Interviewer: A phenylalanine stands out on the helical face of our target, GrpE, a nucleotide exchange factor from Chitinophagaceae. The target sequence is: MQHTLAIINQVFEIKQKLEQDNLAGKFERNFNRLFSAFEEEGYTCNNPLGERYTDSRSDCTANIVGRESKNMMITQVIKPIIYQKENGALTLIQKGIVIVESK

The starting design, an 83-residue minibinder, is: HEEEVEEEIEREVRRIVEALMSKDDDGALLLIIIIINKIIEAAKEGGDEDAAIALILLLLLLVRAYIILRRRRRRRRRRRRRQ

Predicted starting complex, target first:
């Protein structure tokens, strides 16, 4: 576990940078196989990009940019949400670190 | 053709990761992953896109091989304790 979160975060960062450069499609199979290997180890990685943010969700730490409103959206994801499966139960082991903005 | 080359690279990467893991040095594998990621960024800043693409493929295959082989090592250790 101690190195696994660091590895997942590095892979996530690379994938995001490739998406920004429109190169992620070249490696889609490789990313899918890699995240499947993480899931076989019990780690589920969720990217909340584009989701609505409210104070009731407890799976992210939000950094608010601009004016607050009732329509806050996750516009950037710095770290993904990571769960670990233990004995059939999912435990949140890393909150997403996100930037939120008014829509 | 490209799938055959990738499979051959993956087999070689698996052999290397197995050799490194036989020395019980998972910390060294993490450092190698971090260094490769830094080299990818340097290649991108230097405008060598072909090098960056090749290194990204290498990194993804290496990380996957490590995760799979680490899981197999844990399963073998659990079996030995149960005997």
């Amino acid at each position: 576990m101690q190195h696994t979160l660091a590895i997942i975060n590095q892979v996530f960062e690379i994938k995001q940078k490739l998406e920004q450069d429109n190169l992620a499609g070249k490696f889609e199979r490789n990313f899918n196989r890699l995240f499947s290997a993480f899931e076989e180890e019990g780690y589920t990685c969720n990217n909340p990009l584009g989701e609505r943010y409210t104070d009731s969700r407890s799976d992210c730490t939000a950094n608010i940019v601009g004016r607050e409103s009732k329509n806050m959206m996750i516009t950037q994801v710095i770290k993904p949400i990571i769960y670990q499966k233990e004995n059939g139960a999912l435990t949140l082991i890393q909150k997403g670190i996100v930037i939120v903005e008014s829509k | 053709h490209e799938e055959e080359v990738e499979e051959e690279i993956e087999r070689e990467v698996r052999r290397i990761v197995e050799a490194l893991m036989s020395k019980d040095d998972d910390g060294a594998l993490l450092l190698i992953i971090i260094i490769i990621n830094k080299i990818i960024e340097a290649a991108k800043e230097g405008g060598d896109e072909d090098a960056a693409i090749a290194l990204i493929l290498l990194l993804l295959l290496l990380v996957r091989a490590y995760i799979i082989l680490r899981r197999r090592r844990r399963r073998r250790r659990r079996r030995r304790r149960r005997q």

How do they meet?

Designer: That phenylalanine, the target's F27, belongs to a hydrophobic strip with I7, I14, F31, L34 and F38. The binder's second and third helices cover the strip, with salt bridges around its edges. All the structures and outcomes here are computed predictions about the interface, not measurements.

Interviewer: Each variant builds on the best design so far and is compared with it. Is binding gained or reduced with R64->L, in the binder's third helix?

Designer: Neither; predicted binding is about the same. R64 lies against the target's R33 and L34, putting two positive charges close together. Leucine keeps both contacts without that repulsion, but the binder's N37 loses its hydrogen bond to the target's Q10, and its V63 and Y66 leave I7. Gains and losses may cancel. R64 stays.

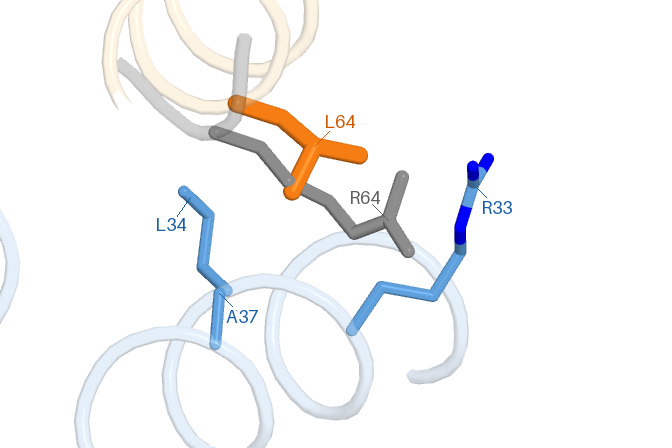
R64->L beside the target's R33, L34 and A37, with the old side chain gray, the new one orange and target residues blue. Throughout, dashed lines are the polar contacts of just the one model drawn; only those that persist from model to model count as bonds in the text.

Interviewer: Would R74->M, farther along that helix, strengthen the grip?

Designer: No, modelled binding stays roughly where it was. R74 forms a salt bridge with the target's E41, whereas methionine only grazes the target's M1. The bridge seems dispensable, perhaps because the binder's R70 also pairs with E41. The swap isn't kept.

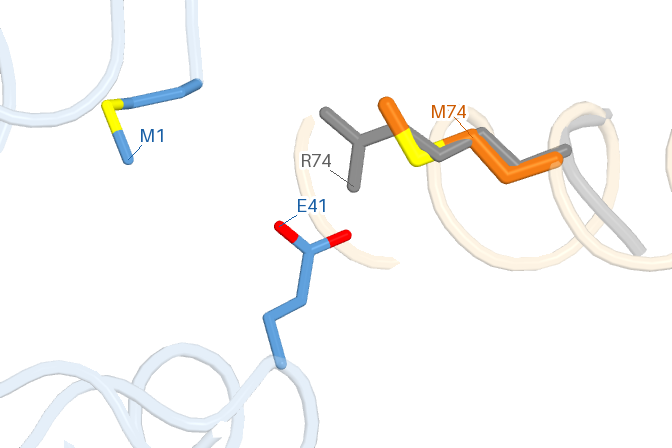
R74->M with the target's M1 and E41.

Interviewer: Is R64->Q favourable or unfavourable?

Designer: Unfavourable, in the prediction. Glutamine still touches the target's L34 but loses R33, and the binder's I67 loses E41. Arginine and leucine both rest against R33, so that contact may matter more than removing the charge.

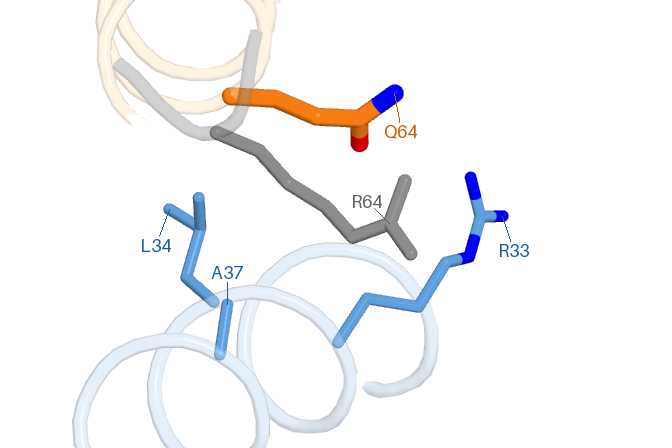
R64->Q with the target's R33, L34 and A37.

Interviewer: Does E6->R + K44->I + V63->I gain or lose binding?

Designer: It loses a great deal of predicted binding. In the first helix, E6 has a salt bridge to the target's R29 and a hydrogen bond to N30; arginine holds neither. In a loop, I44 touches the target's K17 and D21 but gives up lysine's bridge to D21. The binder's E10 and E41 lose their bridges too, while I63 adds the target's V11. Lost charge pairing is a plausible cause, but no single swap can be blamed.

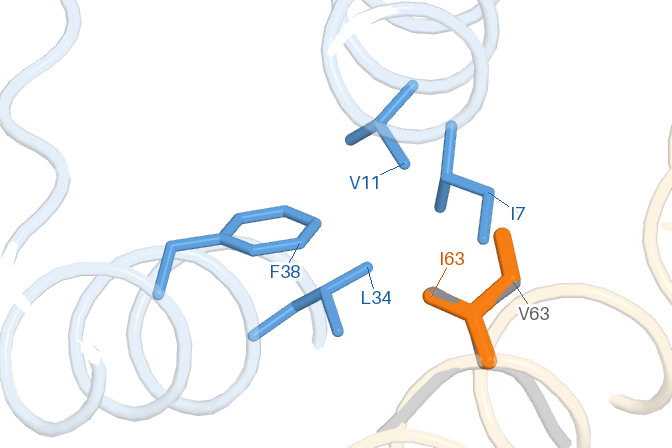
V63->I with the target's I7, V11, L34 and F38.

Interviewer: Would R64->K + Y66->Q + I67->M tighten the hold?

Designer: No, the predicted hold is far weaker, and the binder can't be placed reliably. Originally Y66 covers the target's I7, and I67 meets A37, F38 and E41. Disturbing both along with R64 may undo this stretch of the third helix's interface, though I have no trustworthy new contacts to check.

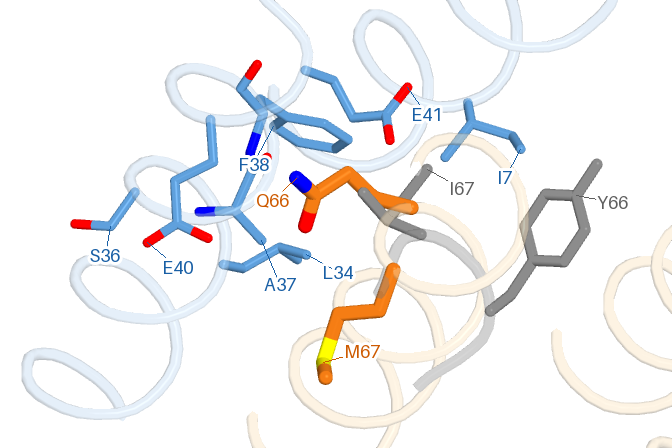
Y66->Q + I67->M, laid onto the earlier design's pose, with the target's I7, L34, A37, F38 and E41.

Interviewer: How would you rate I56->Y + R64->M + R71->H for binding?

Designer: Strongly unfavourable in the model, which finds no dependable arrangement. I56 normally nestles against the target's L18 and F27, and R71 bridges to E40. Tyrosine could crowd the first spot and histidine could lose the bridge, but I can't separate those effects from that of M64.

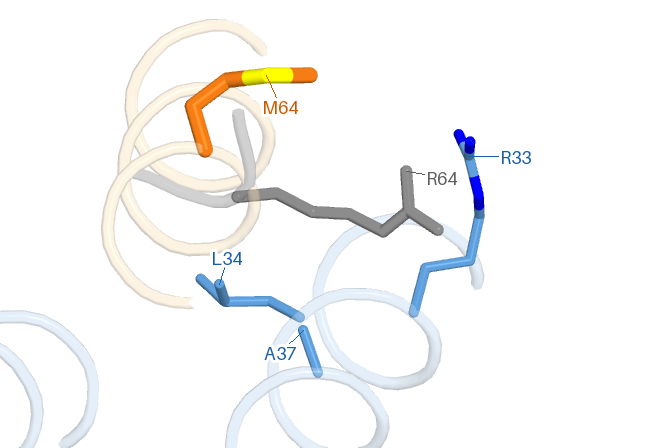
R64->M, laid onto the earlier design's pose, with the target's R33, L34 and A37.

Interviewer: Is binding gained or reduced with I53->L, early in the third helix?

Designer: Neither; the prediction hardly moves. Leucine keeps isoleucine's contact with the target's F27 and adds K26. The binder's I56 picks up I14, while its K44 loses the bridge to D21. Either hydrophobic shape seems to fit, and I53 stays.

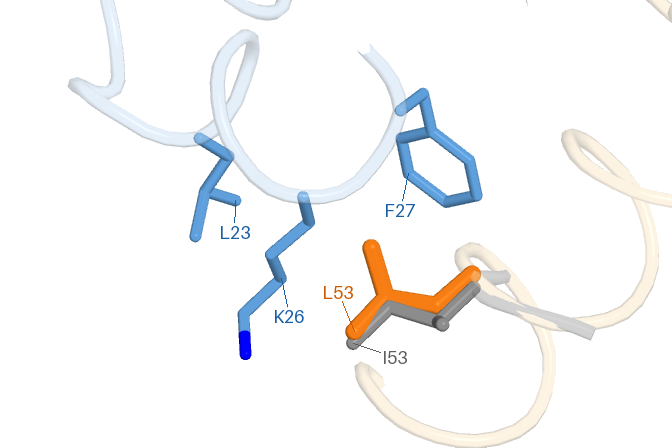
I53->L with the target's L23, K26 and F27.

Interviewer: Would I33->F, in the second helix, strengthen the grip?

Designer: Yes, it strengthens predicted binding, and this becomes the best design so far. Both side chains sit against the target's I7, and the ring may cover it more fully. The contacts alone don't explain the gain, since the binder's N37 and L59 leave I14 and its K44 loses the D21 bridge.

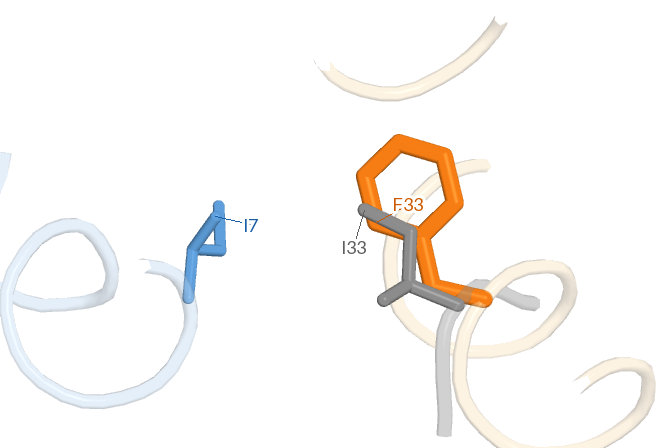
I33->F with the target's I7.

Interviewer: With F33 in place, is L60->F favourable or unfavourable?

Designer: It's predicted to be highly unfavourable, leaving no credible bound structure. L60, in the middle of the third helix, sits against the target's F27 and F31. A rigid ring may be too bulky for the space between them.

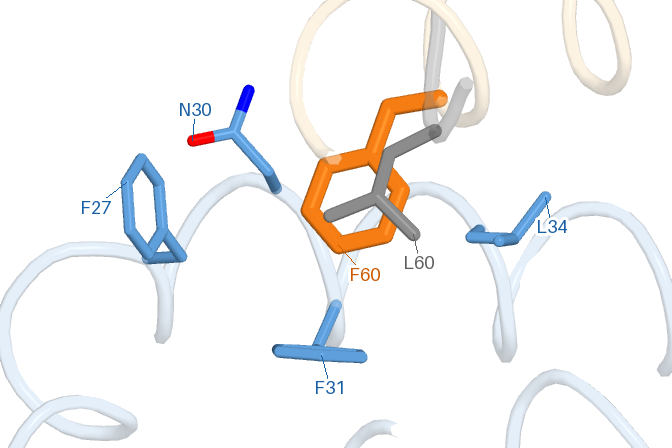
L60->F with the target's F27, N30, F31 and L34.

Interviewer: Does V63->I alone gain or lose binding?

Designer: It gains in the prediction, so I63 joins F33 in the best design so far. Valine here touches only the target's L34. Isoleucine, one carbon larger, also reaches V11, and the backbone of the binder's F33 gains a hydrogen bond to Q10. The earlier variant containing this swap probably suffered from its other changes, though it also lacked F33.

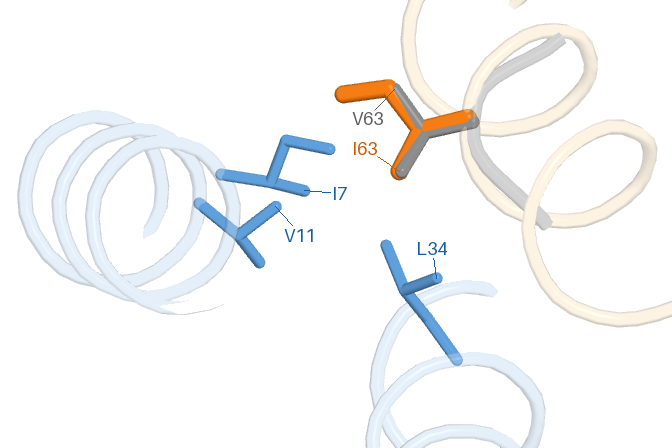
V63->I with the target's I7, V11 and L34.

Interviewer: Would I67->K improve the binder's hold?

Designer: No, the modelled hold weakens sharply, and the binder's position becomes uncertain. Lysine might seem a partner for the target's E41, but I67 also covers A37 and F38. Putting a charge against those nonpolar residues is probably costly.

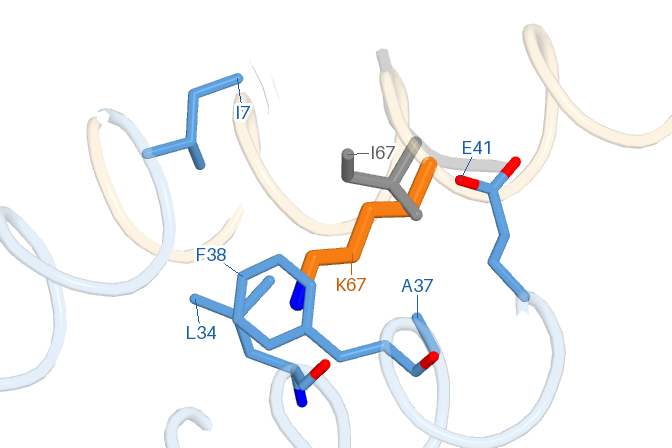
I67->K, laid onto the earlier design's pose, with the target's I7, L34, A37, F38 and E41.

Interviewer: What's your verdict on I56->A + L60->F + I67->F?

Designer: Very unfavourable, as computed, with no reliable docking. Alanine removes most of the side chain that meets the target's L18 and F27, while rings go in beside F31 and F38. L60->F causes a similar collapse alone, so this says little about the other two swaps.

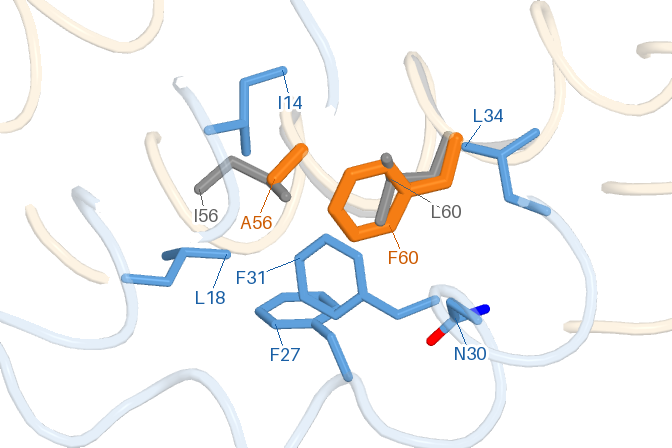
L60->F + I56->A with the target's I14, L18, F27, N30, F31 and L34.

Interviewer: Is binding gained or reduced with E49->K, at the start of the third helix?

Designer: Neither; it's predicted to be essentially unchanged. E49 only brushes the target's L23, and lysine finds no lasting partner. Either charge seems acceptable at this edge, and E49 stays.

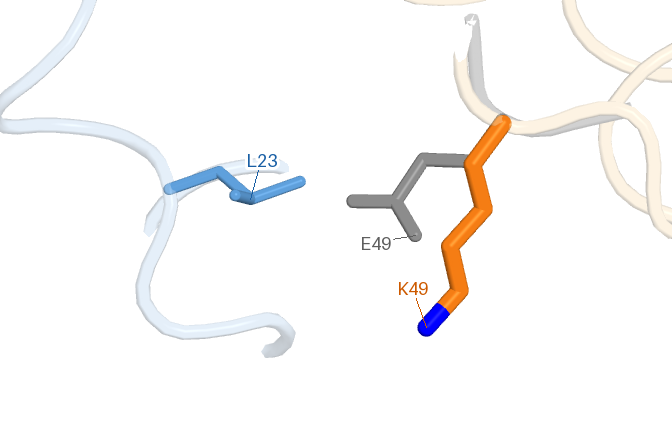
E49->K with the target's L23.

Interviewer: Would E49->I strengthen the grip?

Designer: No, it greatly weakens the predicted grip. Isoleucine makes no stable target contact either, so local contacts don't explain the drop. The second helix appears to shift: the binder's L30 leaves H3 and I7, L29 takes over at H3, and F33 loses its backbone bond to Q10. Perhaps position 49 needs a polar residue for the binder's own structure.

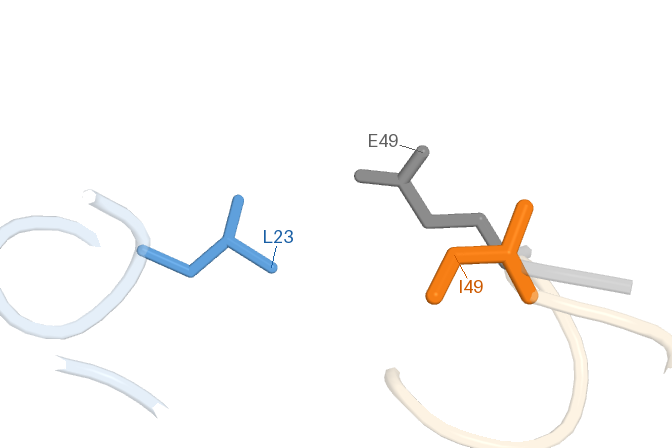
E49->I with the target's L23.

Interviewer: Is I63->L favourable or unfavourable?

Designer: Unfavourable for predicted binding. Leucine keeps the target's L34 but misses V11, and the backbone bond from the binder's F33 to Q10 disappears. Valine misses both too, which suggests that isoleucine's combination of length and branching suits this spot.

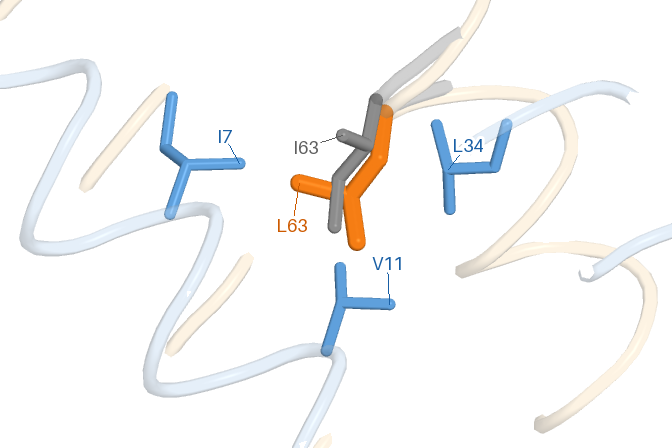
I63->L with the target's I7, V11 and L34.

Interviewer: Does L60->K gain or lose binding?

Designer: Predicted binding falls steeply, and no convincing complex emerges. Lysine would put a positive charge where leucine meets the rings of the target's F27 and F31, probably giving up water with little in return.

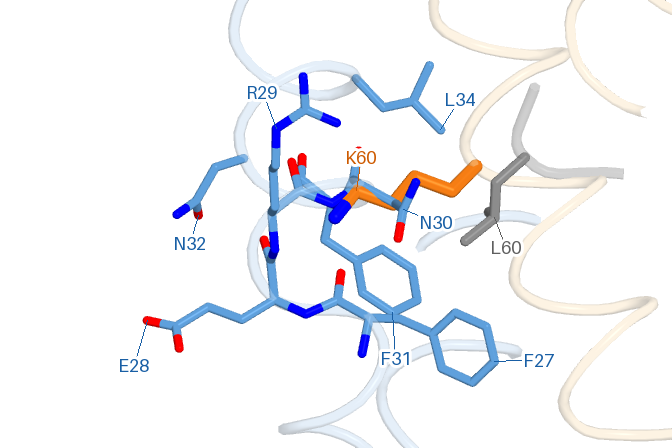
L60->K, laid onto the earlier design's pose, with the target's F27, N30, F31 and L34.

Interviewer: Would the opposite charge, L60->E, tighten the hold?

Designer: No, the computed hold is again far weaker, with no trustworthy placement. The target's R33 is nearby, but F27 and F31 are poor neighbours for a carboxylate. With phenylalanine and both charges faring badly, this spot appears to need a nonpolar side chain of modest size.

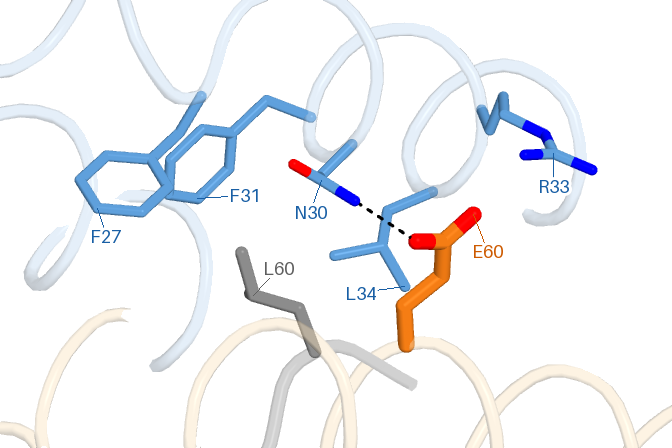
L60->E with the target's F27, N30, F31, R33 and L34.

Interviewer: How would you rate I40->Q + A43->I + I67->F?

Designer: Favourable in the prediction, and all three are kept. In the second helix, I40 and A43 have no consistent target partners; Q40 now hydrogen-bonds to the target's Q10, and I43 skims K17. F67 trades A37 for T4 and I7 while keeping F38 and E41. The binder's L29 and I32 replace L30 at H3 and I7, and F33 adds A6 but loses its backbone bond. The new hydrogen bond and broader ring contact could both help, but neither is tested alone.

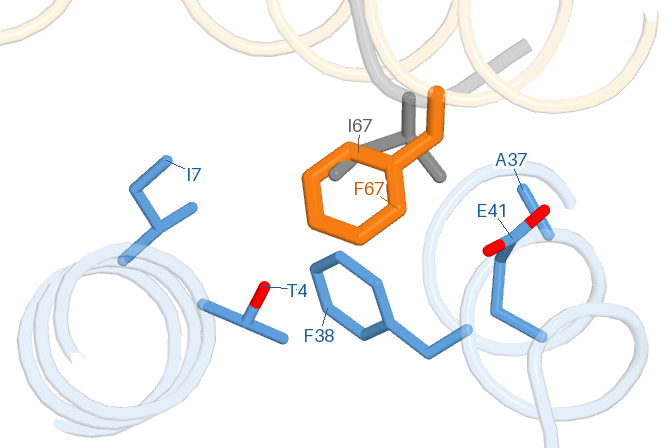
I67->F with the target's T4, I7, A37, F38 and E41.

Interviewer: Which design comes out best overall?

Designer: The one with I33->F + I40->Q + A43->I + V63->I + I67->F. It is predicted to bind far better than the start, with a confidently modelled interface. Its sequence is: HEEEVEEEIEREVRRIVEALMSKDDDGALLLIFIIINKIQEAIKEGGDEDAAIALILLLLLLIRAYFILRRRRRRRRRRRRRQ

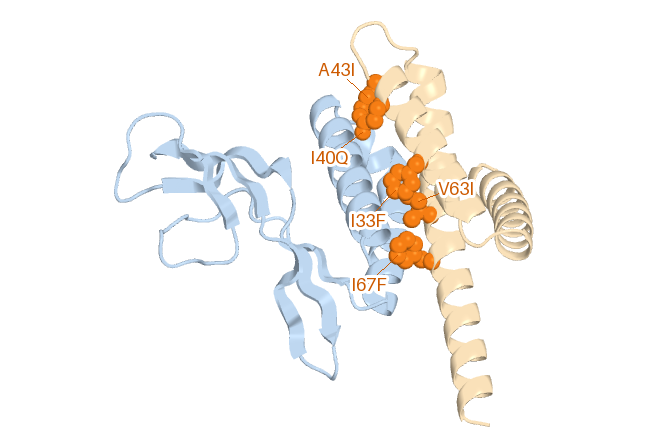
The final complex, with the target pale blue, the binder pale orange and side chains that differ from the start as orange spheres.

Interviewer: So what does this target want from a binder?

Designer: The predictions favour well-fitted hydrophobic side chains along the strip. On the binder, that means leucine at 60 against the target's F27 and F31, isoleucine at 63 against L34, and phenylalanine at 33 over I7. Position 53 takes isoleucine or leucine, and I56 covers I14, L18 and F27. F67 beside F38 and Q40 facing Q10 are supported only as a group with I43.

Around the rim, the best design pairs its E6 and E10 with the target's R29 and R33, and its R70, R71 and R74 with E40 and E41, though R74 looks replaceable. The predictions argue against either charge or phenylalanine at binder position 60, lysine at 67, leucine at 63, glutamine at 64 and isoleucine at 49.